Designing a nanobody against CyaY

A phenylalanine on a helix of CyaY, a bacterial iron-sulfur cluster assembly protein, offers its aromatic ring to a binder in a site otherwise rich in acidic side chains. The binder here is a 116-residue nanobody. All structures and outcomes below come from computation, not measurement.

Target sequence: MEEKEFRSVADDTLFKLLERLDEIELDDADVELADGVLTVEFEDGKKLIVSRQSAASQLWLAEPGGGWHFDHSDGIWICDKRGTDLIEDLARLITEKTGVHVKLRHDS

Starting nanobody: QVQLQESGGGLVQAGGSLRLSCAASGNISSNNLVGWYRQAPGKEREFVAGILTKAKAYADSVKGRFTISRDNAKNTVYLQMNSLKPEDTAVYYCAALDLRSGVYYWGQGTQVTVSS

The two are predicted to dock like this:
Amino acid sequence: MEEKEFRSVADDTLFKLLERLDEIELDDADVELADGVLTVEFEDGKKLIVSRQSAASQLWLAEPGGGWHFDHSDGIWICDKRGTDLIEDLARLITEKTGVHVKLRHDS
Amino acid sequence: QVQLQESGGGLVQAGGSLRLSCAASGNISSNNLVGWYRQAPGKEREFVAGILTKAKAYADSVKGRFTISRDNAKNTVYLQMNSLKPEDTAVYYCAALDLRSGVYYWGQGTQVTVSS
Repeated sequence: MEEKEFRSVADDTLFKLLERLDEIELDDADVELADGVLTVEFEDGKKLIVSRQSAASQLWLAEPGGGWHFDHSDGIWICDKRGTDLIEDLARLITEKTGVHVKLRHDS
Repeated sequence: QVQLQESGGGLVQAGGSLRLSCAASGNISSNNLVGWYRQAPGKEREFVAGILTKAKAYADSVKGRFTISRDNAKNTVYLQMNSLKPEDTAVYYCAALDLRSGVYYWGQGTQVTVSS
């Protein structure tokens, strides 16, 4: 995948996450997107960060307990170590942090 | 239809601040991205900042200097511009993008001029 194409796909993913996170209206979190970095900041100052890493052609998820790297394949992002889906991993982490079940995938 | 009216532009020295306002009339759905684009002479119009219900997006060149916010009671979106630089000189347009349809609604623009 060329760098320009990767950036387009990655940035589209980040914006769709921004939109979905806004739709579910997390009461205790601020969501921002800038410079290929999507940040979810909770009231206690802890963050979940999804960032574009062009040199690796990956999206990276940083959480307090570690960092995970995701490869793009046919419209989905798969963790290179765990084989898990980025969207599901992010939803799980937010659910664990807030105690409120969240779903980040749209039905259509 | 959404109609957008900008205010707050003007002349300011480098390092100074301005606050732009965008008053909206008509229905703005929760799925709209409302925000600011800018166009300098001889350049293409570029995204500056946008706000959804609460979530915010910024262009790289303005992150840390500009802050977008909204006042739902006044149906108004604000752009606080701090640490202004001569390269911020442009016509600033308020825009609303309906994310479901892809349709943009534009204001008339307000001039921001930053002198060195």

Residues are numbered sequentially along each chain, not by an antibody scheme. The site spans the target's helical F15, L18, E19 and D22, a loop including E25 to D27, and a strand from A29 to A34. The nanobody's CDR2 reaches all three parts, with CDR1, CDR3 and framework residues alongside. Each trial edits the parent sequence, meaning the best design so far, and is compared with it.

1. Q: What does K56R do? In the binder's CDR2, K56 forms backbone-to-backbone hydrogen bonds with the target's V31 and L33. A: Computed binding holds steady, and the edit is not kept. R56 preserves those bonds, packs on the target's E32 and forms salt bridges with D30 and E32, while binder K54 loses a hydrogen bond to the target's A29 backbone. The backbone pairing probably matters more than these added charge pairs.

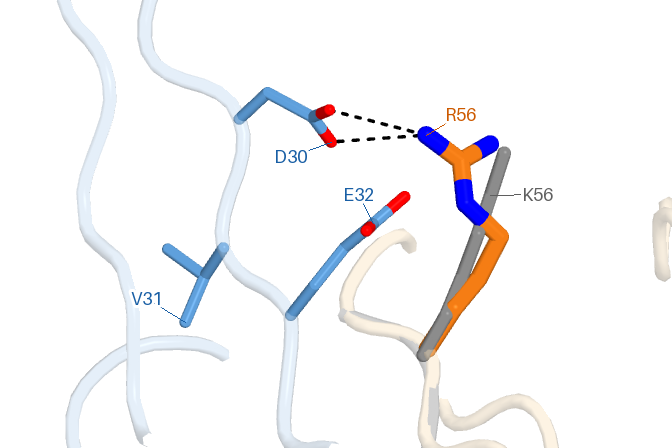
K56R near the target's D30, V31 and E32, with the old side chain gray, the new one orange and target residues blue. Only one of the repeated predictions is pictured each time, with dashes for its possible hydrogen bonds; the text follows the consensus of the predictions, so the two can differ.

2. Q: What happens with L99Y, in CDR3, where the leucine rests against the target's F15 and E19? A: The edit is predicted to destabilize the complex greatly and is dropped. The model finds no reliable placement for the variant. Tyrosine's long, rigid ring may not fit where leucine meets the helix.

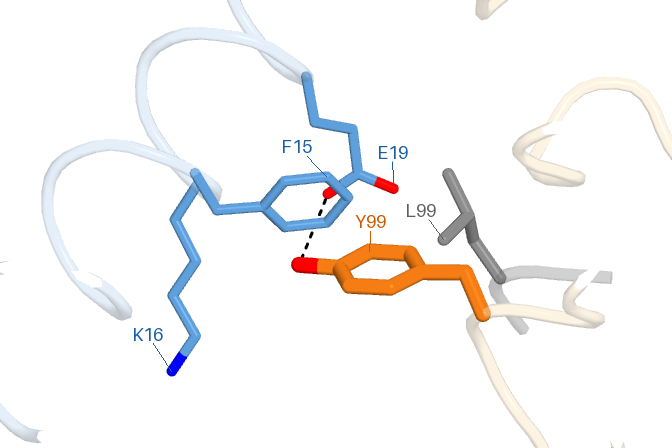
L99Y with the target's F15, K16 and E19.

3. Q: How does A55S fare? This CDR2 alanine packs against the target's L18, D22 and V31, and its backbone hydrogen-bonds to D22. A: By the model, the variant is far less likely to bind, so A55 stays. No dependable binding arrangement emerges. The methyl group seems to fill a tight, largely nonpolar space between helix and strand, where a hydroxyl would be costly to bury.

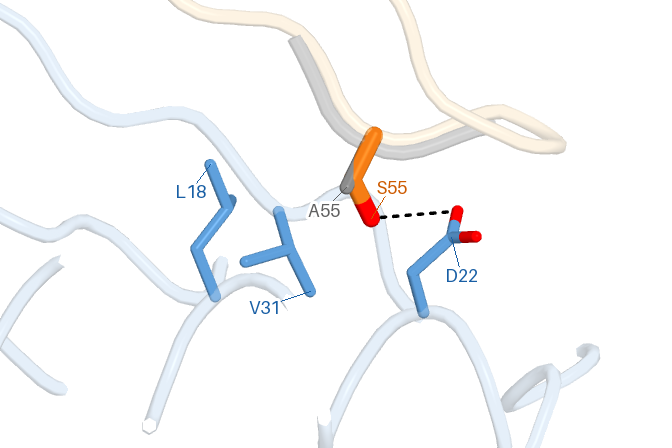
A55S with the target's L18, D22 and V31.

4. Q: What follows from T53I, given that this CDR2 threonine hydrogen-bonds to the target's D22 through both backbone and side chain? A: Computed binding barely moves, and the parent sequence stands. I53 keeps the backbone bond and packs on the target's D22 and E25, while binder K54 again loses its bond to A29. Packing by a similarly branched side chain may make up for the missing hydroxyl.

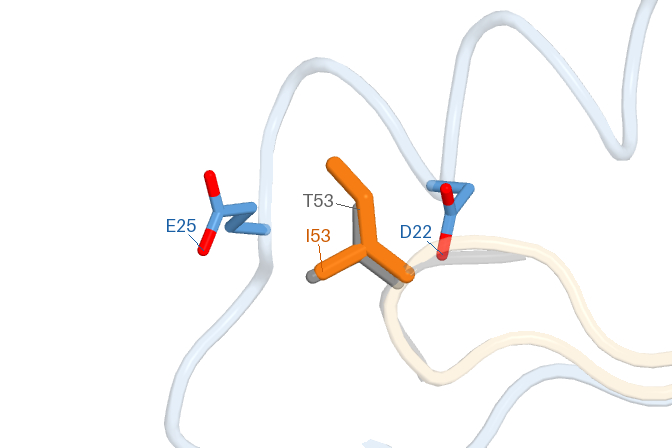
T53I with the target's D22 and E25.

5. Q: What is the effect of L52M, where the CDR2 leucine lies against the target's L18 and D22? A: Computed binding goes down sharply, and the edit is discarded. The variant cannot be placed on the target with confidence. Since methionine is also nonpolar, leucine's compact, branched shape is probably what suits this spot.

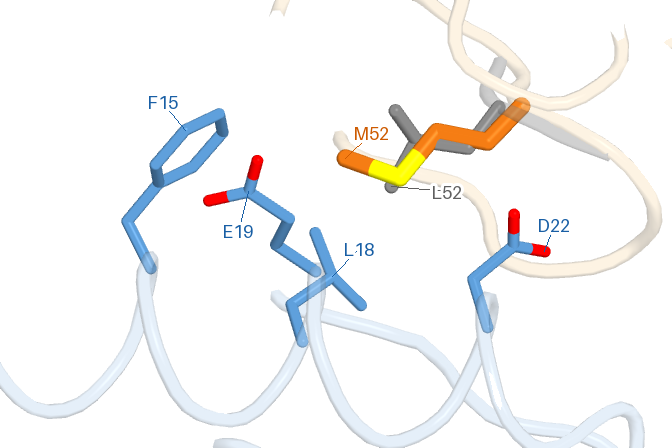
L52M with the target's F15, L18, E19 and D22.

6. Q: What does A57Q change? In CDR2, A57 only grazes the target's L18 and L33. A: The edit is predicted to stabilize the complex and joins the parent sequence. Q57 packs against the target's F15 and L33, although binder K54 gives up its bond to A29. The longer side chain probably fills space that alanine leaves open between helix and strand.

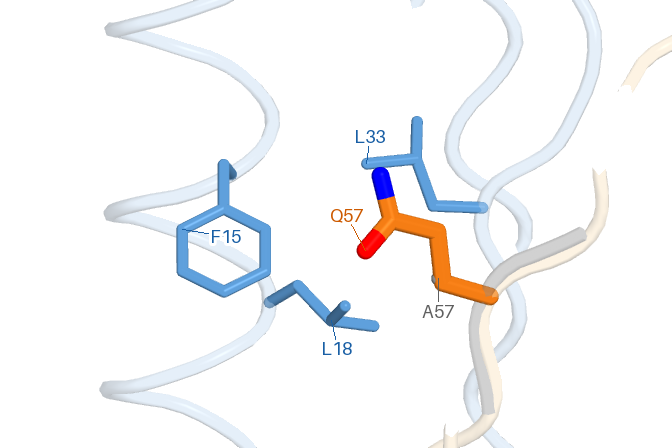
A57Q with the target's F15, L18 and L33.

7. Q: What about L97R, at a CDR3 position with no lasting contact with the target? A: The variant is more likely to bind, by the model, and the parent sequence now carries A57Q/L97R. R97 makes no persistent contact either, so contacts do not explain the gain. Attraction to the acidic surface or an effect on CDR3's shape is possible.

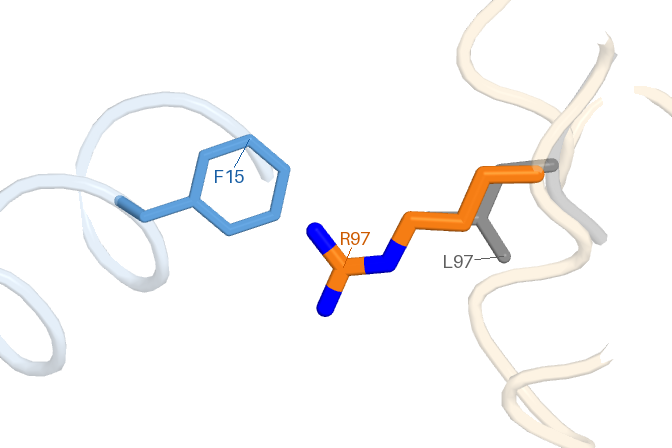
L97R with the target's F15.

8. Q: How does the binder take L33M in CDR1, where its leucine packs against the target's F15? A: Predicted stability is about the same, and the edit is left out. M33 also packs on F15, suggesting that either nonpolar side chain can cover this part of the ring.

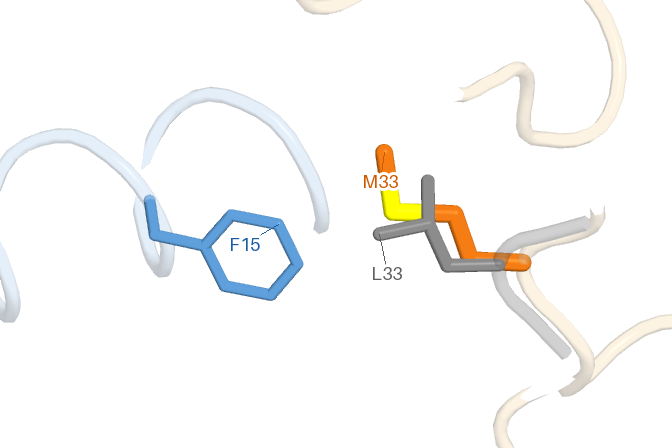
Binder edit L33M with the target's F15.

9. Q: What comes of K54E? This CDR2 lysine makes a backbone hydrogen bond to the target's D22 and also bonds to the backbone of L26. A: A large destabilization is predicted, so K54 remains. The model offers no trustworthy arrangement of the complex. Glutamate cannot donate a hydrogen bond to a backbone carbonyl as lysine can, and the target's nearby D22 and D27 would probably repel it.

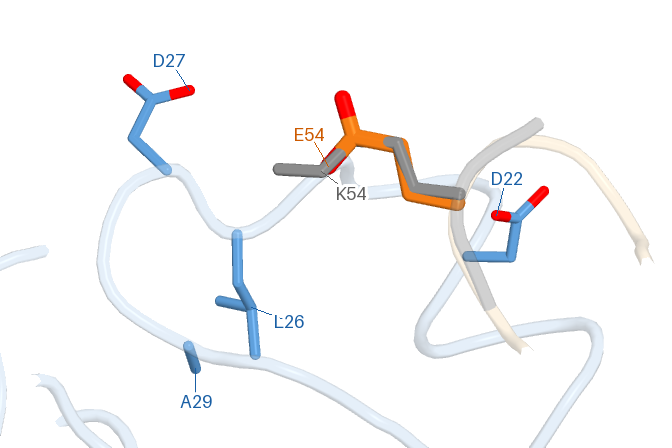
K54E laid onto the parent sequence's pose, with the target's D22, L26, D27 and A29.

10. Q: What does T53Y do at the CDR2 threonine that hydrogen-bonds to the target's D22? A: The model makes this variant much less likely to bind, and it is set aside. Its position on the target is uncertain. Because isoleucine is tolerated here, the likely trouble is the ring's bulk or the loss of branching next to the backbone, more than the loss of threonine's hydroxyl.

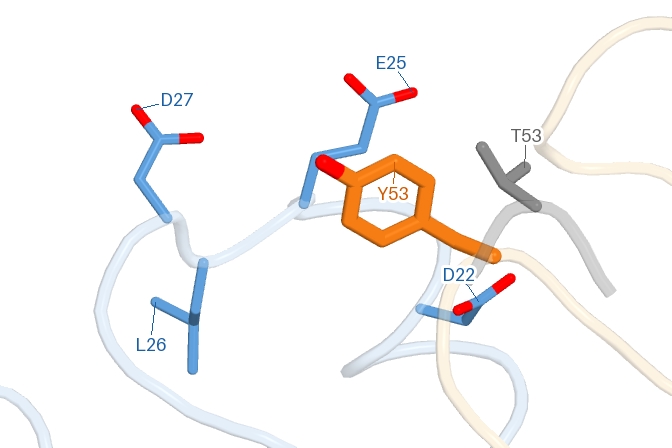
T53Y with the target's D22, E25, L26 and D27.

11. Q: How does L52K fare, replacing the CDR2 leucine that contacts the target's L18 and D22? A: Computed binding goes down steeply, and L52 is retained. No convincing complex is modelled, despite the acidic neighbours available to lysine. Like methionine, lysine is long and unbranched, which again points to shape, and a charge against L18 may add a further cost.

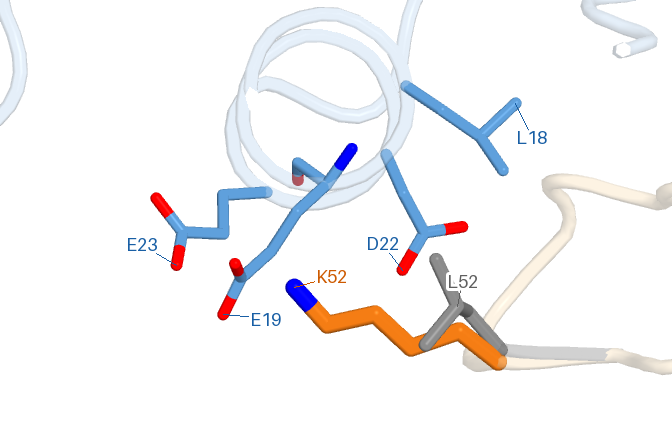
L52K laid onto the parent sequence's pose, with the target's L18, E19, D22 and E23.

12. Q: What happens with A55N, where the CDR2 alanine nestles among the target's L18, D22 and V31? A: This edit is predicted to destabilize the complex severely and is not adopted. The model cannot settle on a placement. Asparagine and serine are both larger and more polar than alanine, so crowding, buried polarity or both could be responsible.

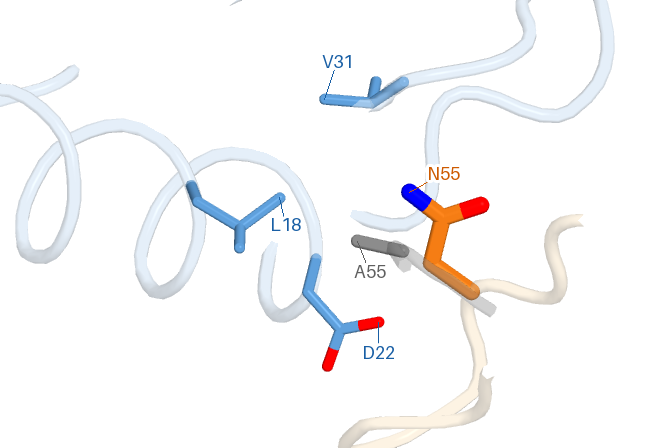
A55N with the target's L18, D22 and V31.

13. Q: What is the effect of R100S, at a CDR3 arginine that has no regular partner on the target? A: The variant is about as likely to bind, by the model, and the parent sequence is unchanged. S100 finds no regular partner either. Positive charge therefore does not appear to matter everywhere in CDR3.

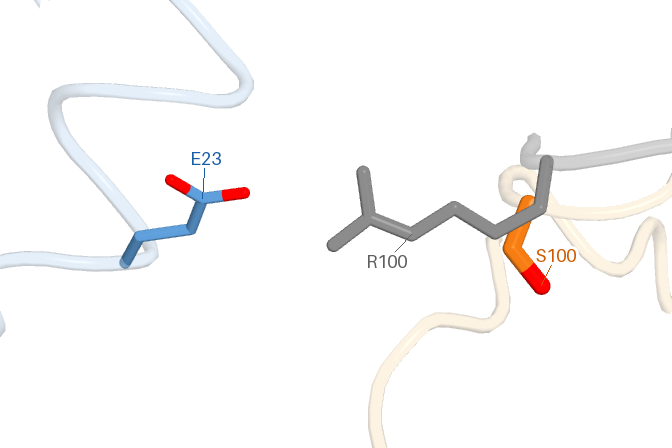
R100S with the target's E23.

14. Q: What does L99Y do in the A57Q/L97R background, where CDR3's L99 still packs on the target's F15 and E19? A: Computed binding again goes down a long way, and the edit is dropped. Y99 loses both contacts and merely brushes the target's E23, while binder L52 picks up packing on E19. The ring seems unable to occupy leucine's place.

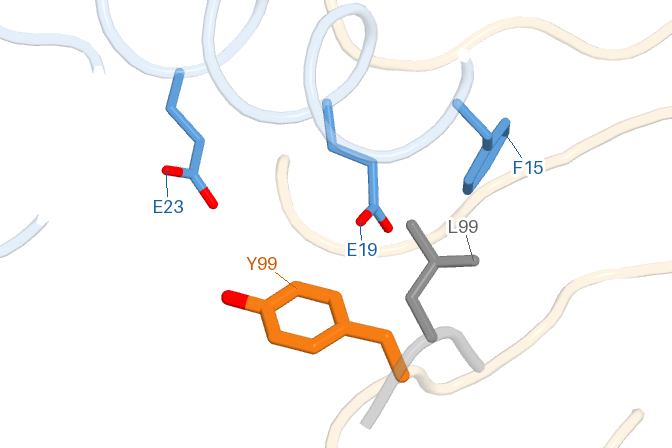
L99Y with the target's F15, E19 and E23.

15. Q: How does L99N compare, putting a small amide in place of the CDR3 leucine against the target's F15 and E19? A: It is predicted to destabilize the complex, so L99 stays. N99 holds no lasting contact. Binder L52 now packs on E19 and R97 forms a salt bridge with it, but these apparently do not repay the lost packing on F15. With tyrosine, this suggests a need for both the size and the nonpolar character of leucine.

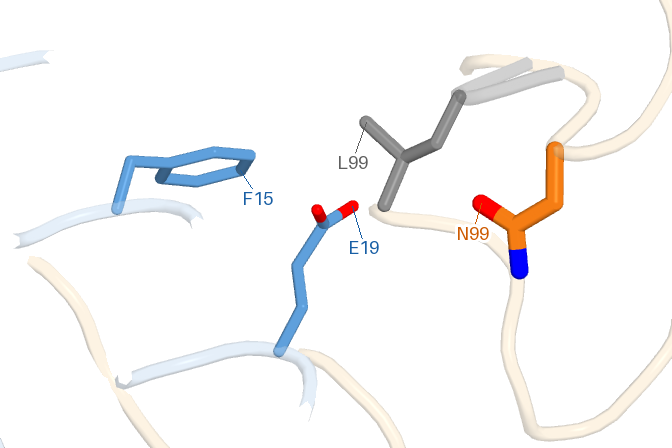
L99N with the target's F15 and E19.

16. Q: What comes of L33R, at the binder's CDR1 leucine that lies on the target's F15? A: By the model, binding becomes far less likely, and the edit is not kept. R33 scarcely reaches F15, though binder L52 gains packing on the target's E19. Leucine and methionine both cover the ring, whereas a charged side chain probably prefers water.

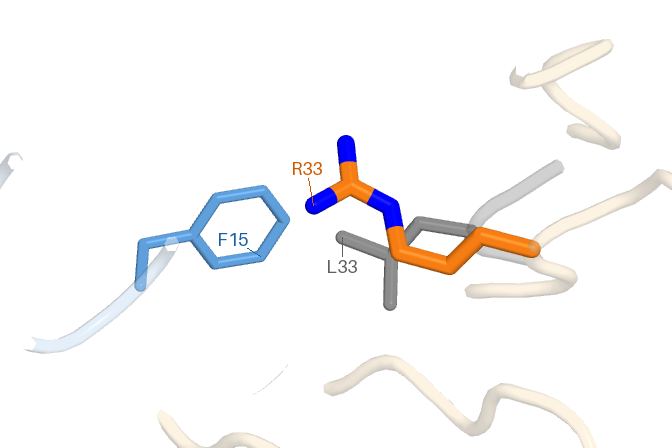
Binder edit L33R with the target's F15.

The best design overall is A57Q/L97R. It is far more likely to bind than the starting nanobody, by the model, and its interface is predicted with confidence.

Final nanobody: QVQLQESGGGLVQAGGSLRLSCAASGNISSNNLVGWYRQAPGKEREFVAGILTKAKQYADSVKGRFTISRDNAKNTVYLQMNSLKPEDTAVYYCAARDLRSGVYYWGQGTQVTVSS

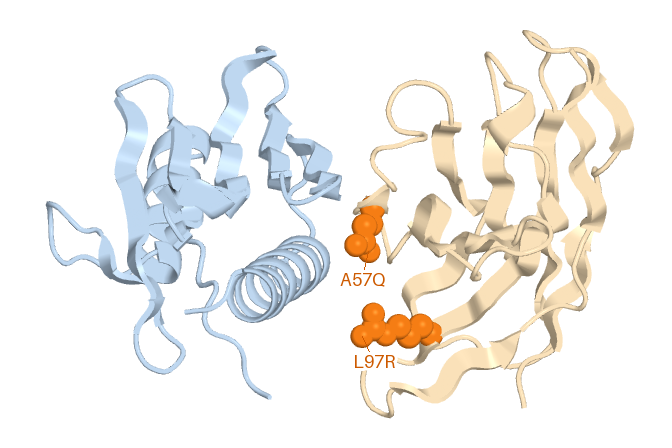
The whole final complex, with the target pale blue, the binder pale orange and the side chains that differ from the start as orange spheres.

What does this target want? The predictions favor close packing around its F15: leucine or methionine at binder position 33, leucine at 99, and glutamine at 57, which also reaches the target's L33. Against the target's L18 and D22, they favor leucine at 52 and alanine at 55, where even modest changes are costly.

The target's D22 also takes hydrogen bonds from the backbone of binder residues 53 to 55. The model prefers a compact, branched residue at 53, threonine or isoleucine, and lysine over glutamate at 54. Binder residues 56 and 58 pair with the target's strand through their backbones, and 56 accepts lysine or arginine. Framework K63 and D60 meet the target's E32 and D35 respectively, but are untested. Arginine is favored over leucine at 97 for reasons the contacts leave open.

The predictions argue against tyrosine at 53 or 99, asparagine at 99, larger polar residues at 55, long unbranched ones at 52, arginine at 33 and negative charge at 54. Although the site is acidic, new salt bridges alone are no guarantee of better computed binding.